The target is a DUF4878 domain-containing protein from Muribaculaceae, a family of gut bacteria; DUF stands for "domain of unknown function". The binder is a minibinder of 77 residues.

Target sequence: MKKIFVFIAASLVLWSCSNSGKDSTDYVTYEDAEAEFAATLSASDTTEVLSAGNALMDSLRAGNIDYALSQLRSADTAGNVTEMSDELRERMRARFERFPVVEWEIDYYDFSLPGLNDLKYRTYMRARDGKSGVPAMSLMLNPVKKDGKWYLCVKDAELPAKDAANAINPKQIIGER

Starting binder sequence: QYWFFLDNSKYSKDFLKEIIDSKEPDEENLEFLKEILEFLEESDSNDEDEKEILELIKEYLKKNDPEIYEKVIEEAK

Computed backbone of the complex, before any changes:
Amino acid sequence: MKKIFVFIAASLVLWSCSNSGKDSTDYVTYEDAEAEFAATLSASDTTEVLSAGNALMDSLRAGNIDYALSQLRSADTAGNVTEMSDELRERMRARFERFPVVEWEIDYYDFSLPGLNDLKYRTYMRARDGKSGVPAMSLMLNPVKKDGKWYLCVKDAELPAKDAANAINPKQIIGER
Amino acid sequence: QYWFFLDNSKYSKDFLKEIIDSKEPDEENLEFLKEILEFLEESDSNDEDEKEILELIKEYLKKNDPEIYEKVIEEAK
Repeated sequence: MKKIFVFIAASLVLWSCSNSGKDSTDYVTYEDAEAEFAATLSASDTTEVLSAGNALMDSLRAGNIDYALSQLRSADTAGNVTEMSDELRERMRARFERFPVVEWEIDYYDFSLPGLNDLKYRTYMRARDGKSGVPAMSLMLNPVKKDGKWYLCVKDAELPAKDAANAINPKQIIGER
Repeated sequence: QYWFFLDNSKYSKDFLKEIIDSKEPDEENLEFLKEILEFLEESDSNDEDEKEILELIKEYLKKNDPEIYEKVIEEAK
């Protein structure tokens, strides 16, 4: 459903030499940086990120909000990982208390750059009990890889959205839109 | 909220609209709609689909539980 995780490696040549007589070799584009990062990843990275995220969700389902909050971090645009502010932590606590996690599932994940990734869960305040279409809340995380280790960071409004009308903005991630 | 928001998938919106269009008030569904209304009002969303859902919920609660509707609207001010 999310188009931002569609990887099309064959399109990398589209603009490199179209109509110029100049040397085109020294640019690093976001697409090049994404490809470089993707080349460093293996199944163990996916396993590590999903294991951490699923453990976080299980702790929320168990009602252990303090533990869940202790596992989360913040990140800046340079990929530095820091503690969450007290203000953010308390806003998150209020949300998890008002919207308990009775059930959860992975929606999607997408690895783009070391400091800018998506891990999205759906959470449900009531058991689905075989019903389709039970409304969900979305929890969007930013897994950040720093010094060979993954940290689950909060998706913050101050992180730059990806280029080109990108749908990284959580408010633009609306089902079929 | 960039990290926590209503999932606006087609199925979620259809489910909410089905409840709203129902003529059978259900206490559990009214409480659920109240919680969603409170969330959307606190989020101050600019998303058009969320605004549509918000207005539908307001109309339904105003009809079926006006005391809760007035409380939620007053707190949002």

Where does the binder sit? On the target, a helix offers R91, M92, R95, F96, R98 and F99, and a neighboring strand runs through M137, S138, L139 and M140. Around them lie the loop residues M125, R126 and G133 to A136, the strand residues K120 and R122, and V154, K155 and A157. So the surface mixes greasy patches with a good deal of positive charge. The binder meets it with a short N-terminal segment, residues 1 to 7, and two helices.

All structures, and all gains, losses and ties described here, are computed estimates, not measurements. Whether any of these designs really binds is unknown. Each trial edits the template, meaning the best design so far, and an edit is carried forward only if the prediction improves.

## Trial 1: E28Q

Q: On the binder's second helix, E28 packs against the target's R126 and forms a salt bridge with it. Glutamine is about the same size but has no charge. E28Q: keep or toss, binding-wise?

A: Either. Predicted binding is about the same, and the template stays as it is. Q28 now makes only slight contact with R126. The salt bridge probably contributes little here, since losing it costs nothing visible.

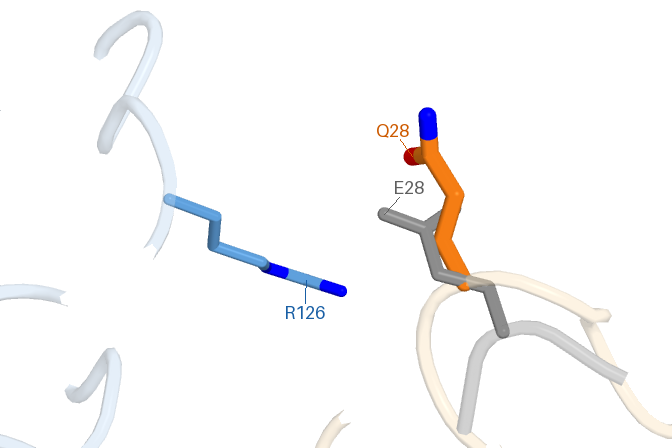
Close-up of E28Q near the target's R126, with the old side chain in gray, the new one in orange and target residues in blue. The close-ups each come from a single predicted structure, whose polar contacts are dashed; the text follows the consensus of the predictions, so the two can differ.

## Trial 2: Q1F

Q: Q1, at the binder's N-terminus, lightly touches the target's R91 and R95. The edit puts a large aromatic ring there. With respect to the target, does the Q1F variant bind more tightly than the template?

A: No; binding is predicted to be weaker, and the edit is dropped. The model can't place this variant with confidence, so there are no new contacts to read. One plausible reason is that a bulky, greasy ring gains little beside two charged arginines.

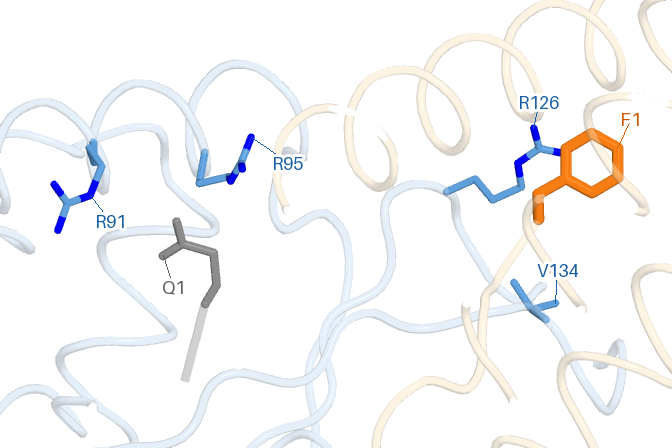
Close-up of Q1F, with the variant laid onto the earlier design's pose, near the target's R91, R95, R126 and V134.

## Trial 3: F4L

Q: F4 lies on the binder's strand and packs against the target's R95, F99 and M137. Leucine is also greasy, but smaller and without a ring. Rate F4L: helps, hurts, or neutral?

A: Neutral, by prediction, so the template keeps F4. L4 still packs on R95 and M137 and picks up L139, but it loses F99, while the binder's W3 lets go of R91. Presumably a greasy side chain of either shape can serve at this spot.

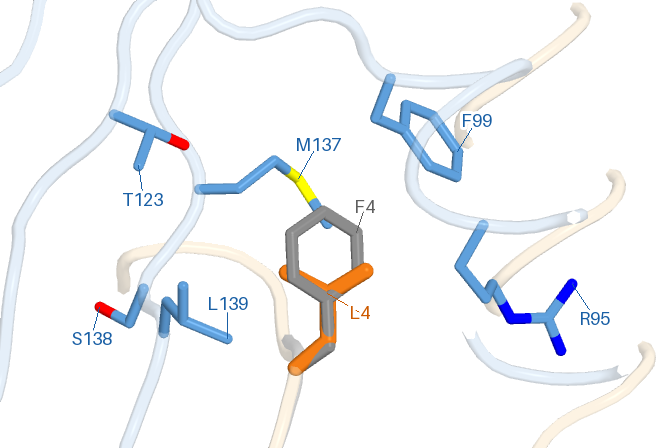
Close-up of F4L near the target's R95, F99, M137 and L139.

## Trial 4: F4S/N29Q

Q: Two edits come together. F4, with the contacts just described, becomes a small polar serine. N29, on the second helix, hydrogen-bonds to the target's R126 and becomes glutamine, which is one carbon longer. Could F4S/N29Q cost the binder some of its grip on the target?

A: Yes, the grip is predicted to loosen, and neither edit is kept. No reliable pose emerges, so the new contacts can't be read. Serine can't fill the space of a phenylalanine, which may be part of the story, but the pair doesn't show which edit does the harm.

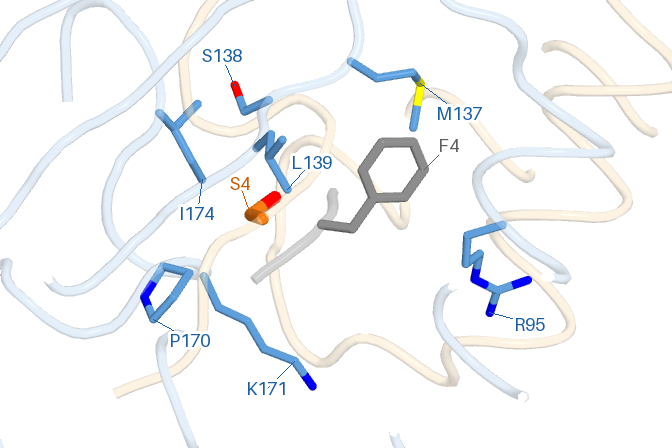
Close-up of F4S, with the variant laid onto the earlier design's pose, near the target's R95, M137, S138 and L139.

## Trial 5: Q1S

Q: Back to the N-terminus, where Q1 brushes R91 and R95. This time the newcomer is serine, small and polar. Assuming the Q1S variant were built, would it beat the template at binding the target?

A: Most likely, yes, according to the prediction, and S1 joins the template. Yet S1 has no lasting contact with the target, so the contacts don't explain the gain.

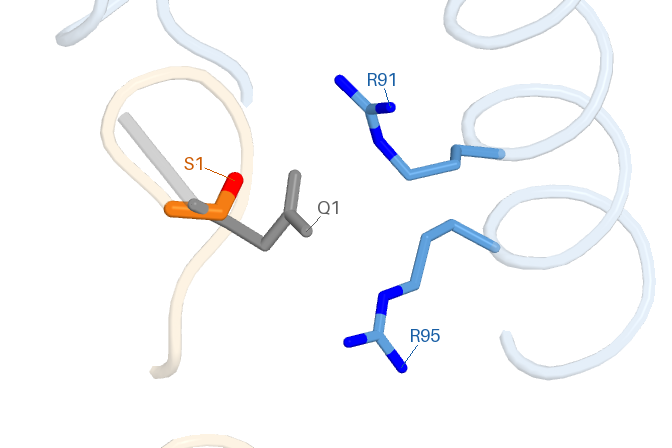
Close-up of Q1S near the target's R91 and R95.

## Trial 6: W3N/E35L

Q: W3 is the binder's broadest contact: it packs on the target's R91, M92, R95, F96, L139, V154 and K155, and its backbone hydrogen-bonds with the backbones of M140 and K155. E35, on the second helix, forms a salt bridge with R98. The first becomes asparagine, the second leucine. Is W3N/E35L likely to strengthen binding?

A: No, probably neutral, and the template stays put. N3 keeps the backbone bond with M140, and its side chain reaches the backbone of K155, but the broad packing is gone. L35 trades the salt bridge for packing on M125, where the binder's I36 joins it. A loss at one position may be offsetting a gain at the other, though the pair alone can't show it.

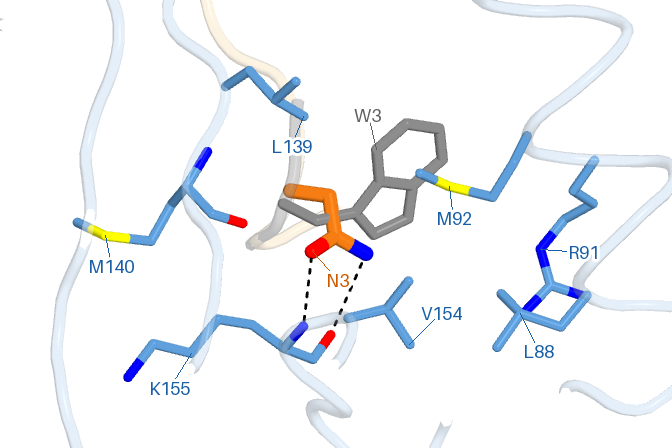
Close-up of W3N near the target's R91, M92, L139, M140, V154 and K155.

## Trial 7: W3N

Q: Now the tryptophan edit by itself, on the same template, where W3 has all the contacts just listed. W3N: keep or toss, binding-wise?

A: Toss; predicted binding worsens by a large margin. The model finds no pose it trusts. Asparagine is small and polar, so it likely can't replace the wide greasy surface of tryptophan. Set beside the previous pair, this also suggests that E35L was making up for much of the damage.

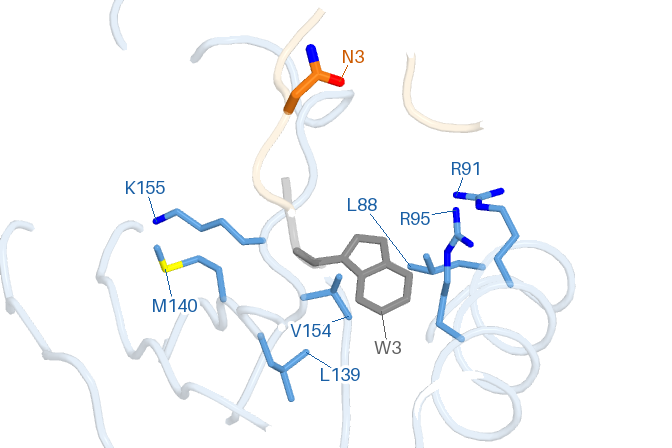
Close-up of W3N, with the variant laid onto the earlier design's pose, near the target's R91, R95, L139, M140, V154 and K155.

## Trial 8: F4S/E42K

Q: F4, packed on R95, F99 and M137, becomes serine again. With it, E42 on the second helix, which forms salt bridges with the target's R95 and R98, becomes lysine. Does the F4S/E42K variant bind the target more tightly than the template?

A: No; binding is predicted to be far weaker, and both edits are dropped. Again the pose is too uncertain to read. Lysine would set a positive charge near two arginines, where like charges repel, and serine gives up greasy surface. Either could contribute, and the trial can't divide the blame.

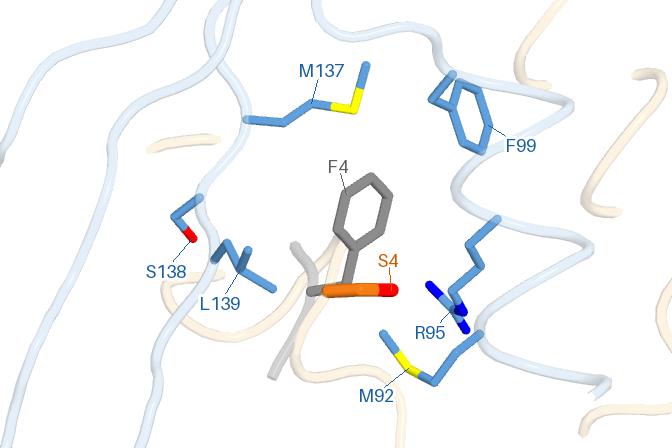
Close-up of F4S near the target's M92, R95, F99, M137 and L139.

## Trial 9: F15Y

Q: F15, on the binder's first helix, packs against the target loop at G133, V134 and P135. Tyrosine keeps the ring and adds a hydroxyl. Rate F15Y: helps, hurts, or neutral?

A: Helps, by prediction, and Y15 enters the template. It keeps all three packing contacts and adds a hydrogen bond to R126, although W3 loses its contact with F96. The likely benefit is a polar group gained without giving up the aromatic ring.

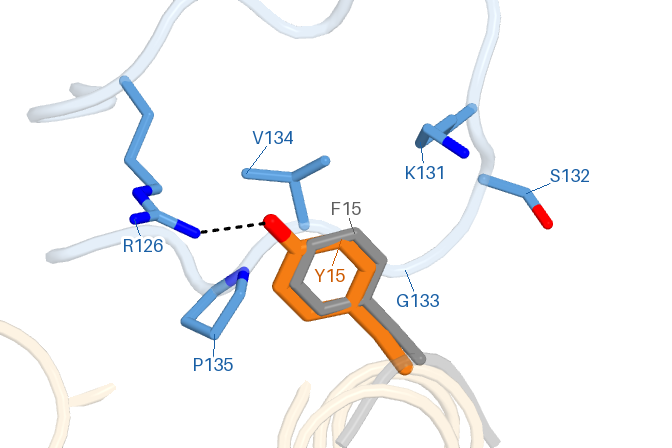
Close-up of F15Y near the target's R126, G133, V134 and P135.

## Trial 10: N29L

Q: N29 still hydrogen-bonds to the target's R126. Leucine is similar in size but entirely greasy. Could N29L cost the binder some of its grip on the target?

A: Yes, the grip is predicted to loosen, and N29 stays. L29 finds no stable partner on the target, and the whole binder settles into a different pose. Leucine's side chain can't hydrogen-bond, which probably matters beside an arginine.

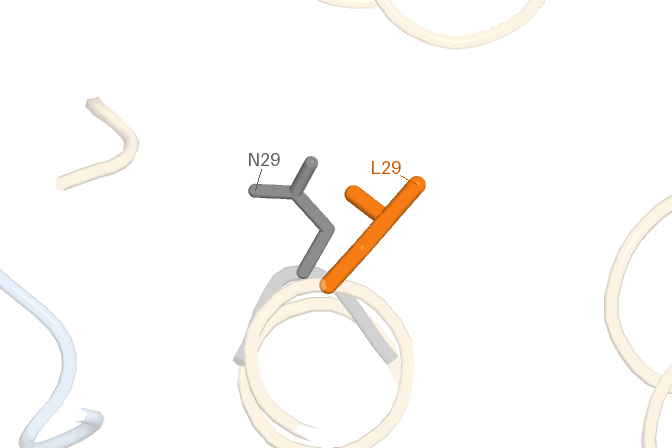
Close-up of N29L, with the old binder laid onto the new pose and no target residue near enough to be drawn.

## Trial 11: E35L

Q: Here is the other half of the earlier pair, alone. E35 forms a salt bridge with the target's R98, and leucine would end it. Assuming the E35L variant were built, would it beat the template at binding the target?

A: Most likely, yes, by prediction, and L35 is carried forward. It packs on M125, and the binder's E38 now packs on F99, while F4 loses F99 and M137 and D7 loses its packing on S138. The inference is that greasy contact with a methionine is worth more here than the salt bridge.

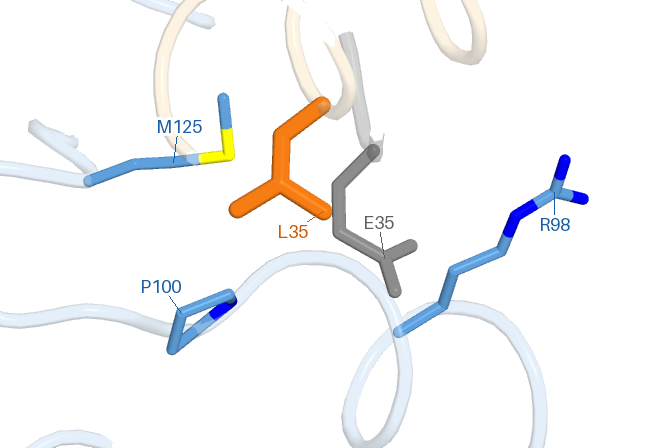
Close-up of E35L near the target's R98, P100 and M125.

## Trial 12: E28M

Q: In the current template, E28 barely reaches the target's R126. Methionine is long, flexible and uncharged. Is E28M likely to strengthen binding?

A: No, it probably weakens it, so E28 remains. The pose shifts, and residue 28 now hydrogen-bonds to R126 through its backbone. F4 even regains F99 and M137, so the contacts don't account for the drop. Lost charge alone is a poor explanation too, because E28Q also removes the charge and comes out even.

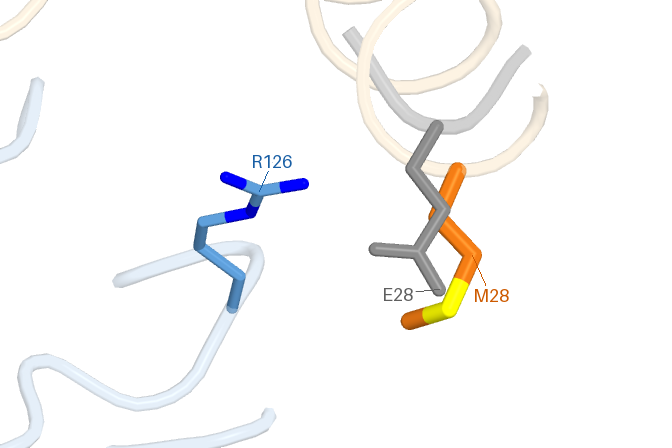
Close-up of E28M near the target's R126.

## Trial 13: N29T

Q: N29 and its hydrogen bond to R126 come up once more. Threonine is polar, but shorter and branched. N29T: keep or toss, binding-wise?

A: Toss; predicted binding becomes far worse. No pose can be trusted, so the fate of the hydrogen bond is unclear. Since threonine is polar too, polarity by itself may not be enough, and the size and shape of asparagine may also count.

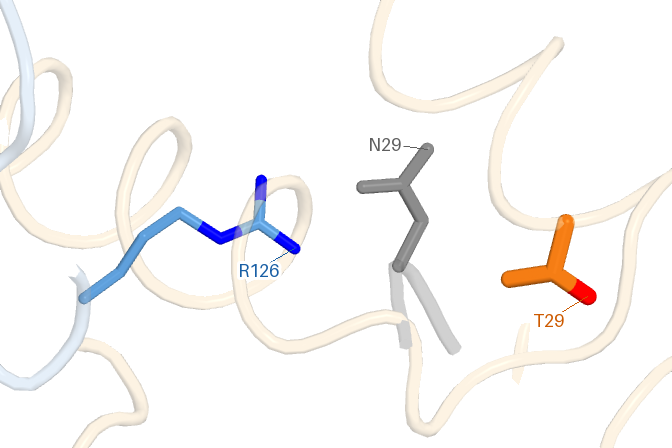
Close-up of N29T, with the variant laid onto the earlier design's pose, near the target's R126.

## Trial 14: L6F/D7E

Q: Two neighbors change together. L6, on the binder's strand, only grazes the target's A136. D7 forms salt bridges with K120 and R122, though it also sits near D107, which carries the same negative charge. Does the L6F/D7E variant bind the target more tightly than the template?

A: Yes, it is predicted to bind more tightly, and both edits join the template. F6 packs on P135 and M137. E7 keeps both salt bridges, packs on R122, A136 and S138, and hydrogen-bonds to S138, still close to D107. The larger ring and the longer acid plausibly both reach more of the target, but their shares can't be separated.

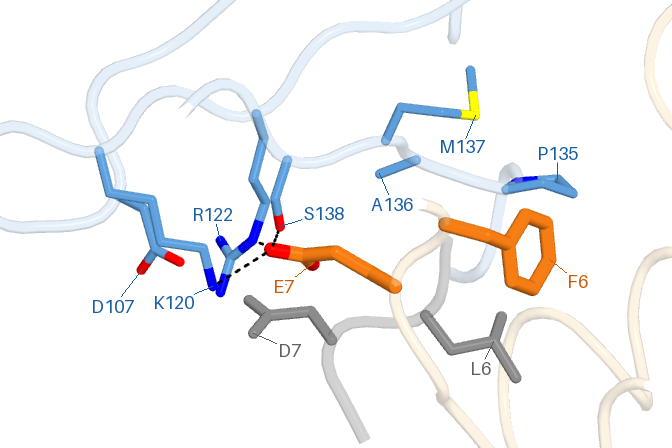
Close-up of L6F/D7E near the target's D107, K120, R122, P135, A136, M137 and S138.

## Trial 15: I19L/N29Q

Q: I19, on the first helix, lightly touches the target's R126, and N29 hydrogen-bonds to it. They become leucine and glutamine. Rate I19L/N29Q: helps, hurts, or neutral?

A: Hurts, and by a large margin in the prediction; neither edit is kept. The pose shifts, and both new residues lack steady contact. Y15 loses its hydrogen bond to R126 and F6 its packing on P135, although E28 regains a salt bridge with R126. Weaker hold around R126 may be the reason, but the two edits can't be told apart.

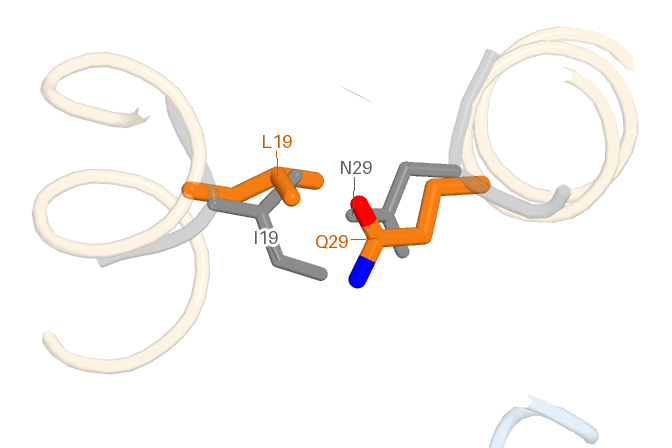
Close-up of I19L/N29Q, with the old binder laid onto the new pose and no target residue near enough to be drawn.

## What this target wants

The best design overall is the template that emerges from trial 14, carrying Q1S, F15Y, E35L, L6F and D7E. It is predicted to bind far better than the starting design, through an interface modelled with confidence.

Final binder sequence: SYWFFFENSKYSKDYLKEIIDSKEPDEENLEFLKLILEFLEESDSNDEDEKEILELIKEYLKKNDPEIYEKVIEEAK

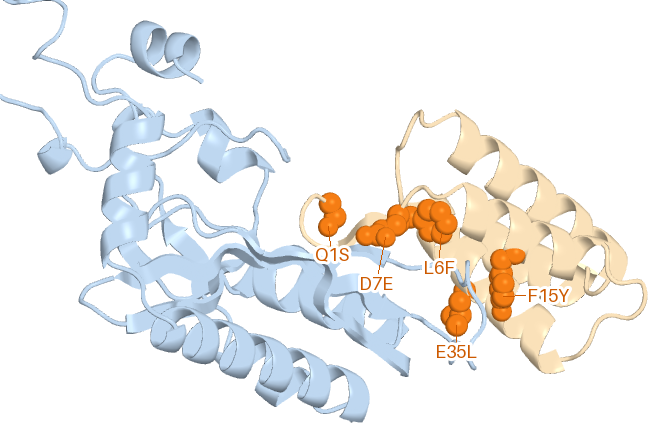
The whole final complex, with the target in pale blue, the binder in pale orange and the side chains that differ from the start as orange spheres.

So what do the predictions favor? First, a greasy N-terminal segment. Position 3 wants a broad aromatic such as W3, lying across M92, R95, F96, V154 and K155; asparagine there is costly. Position 4 accepts phenylalanine or leucine, while serine appears only in losing pairs, so the case against it is strong but not isolated. At position 1, small and polar serine does best and bulky phenylalanine is best avoided, for reasons the contacts leave open.

Next, the loop around P135. Position 15 wants an aromatic ring with a hydroxyl, which packs on the loop and also reaches R126. Phenylalanine at 6 and glutamate at 7 look favorable together, the first for P135 and M137, the second for K120 and R122, but neither is tested alone.

On the second helix, keep N29 for R126: leucine and threonine both hurt, and glutamine fails in both pairs that include it. Position 28 tolerates glutamine but not methionine. Position 35 prefers greasy leucine against M125. E42 faces R98, so an acid makes sense there; lysine is tried only alongside F4S, which leaves its own cost unknown.

The broader lesson is that a positively charged surface doesn't reward every negative charge. These predictions favor acids at some positions, greasy packing at others, and a well-fitted polar residue beside R126.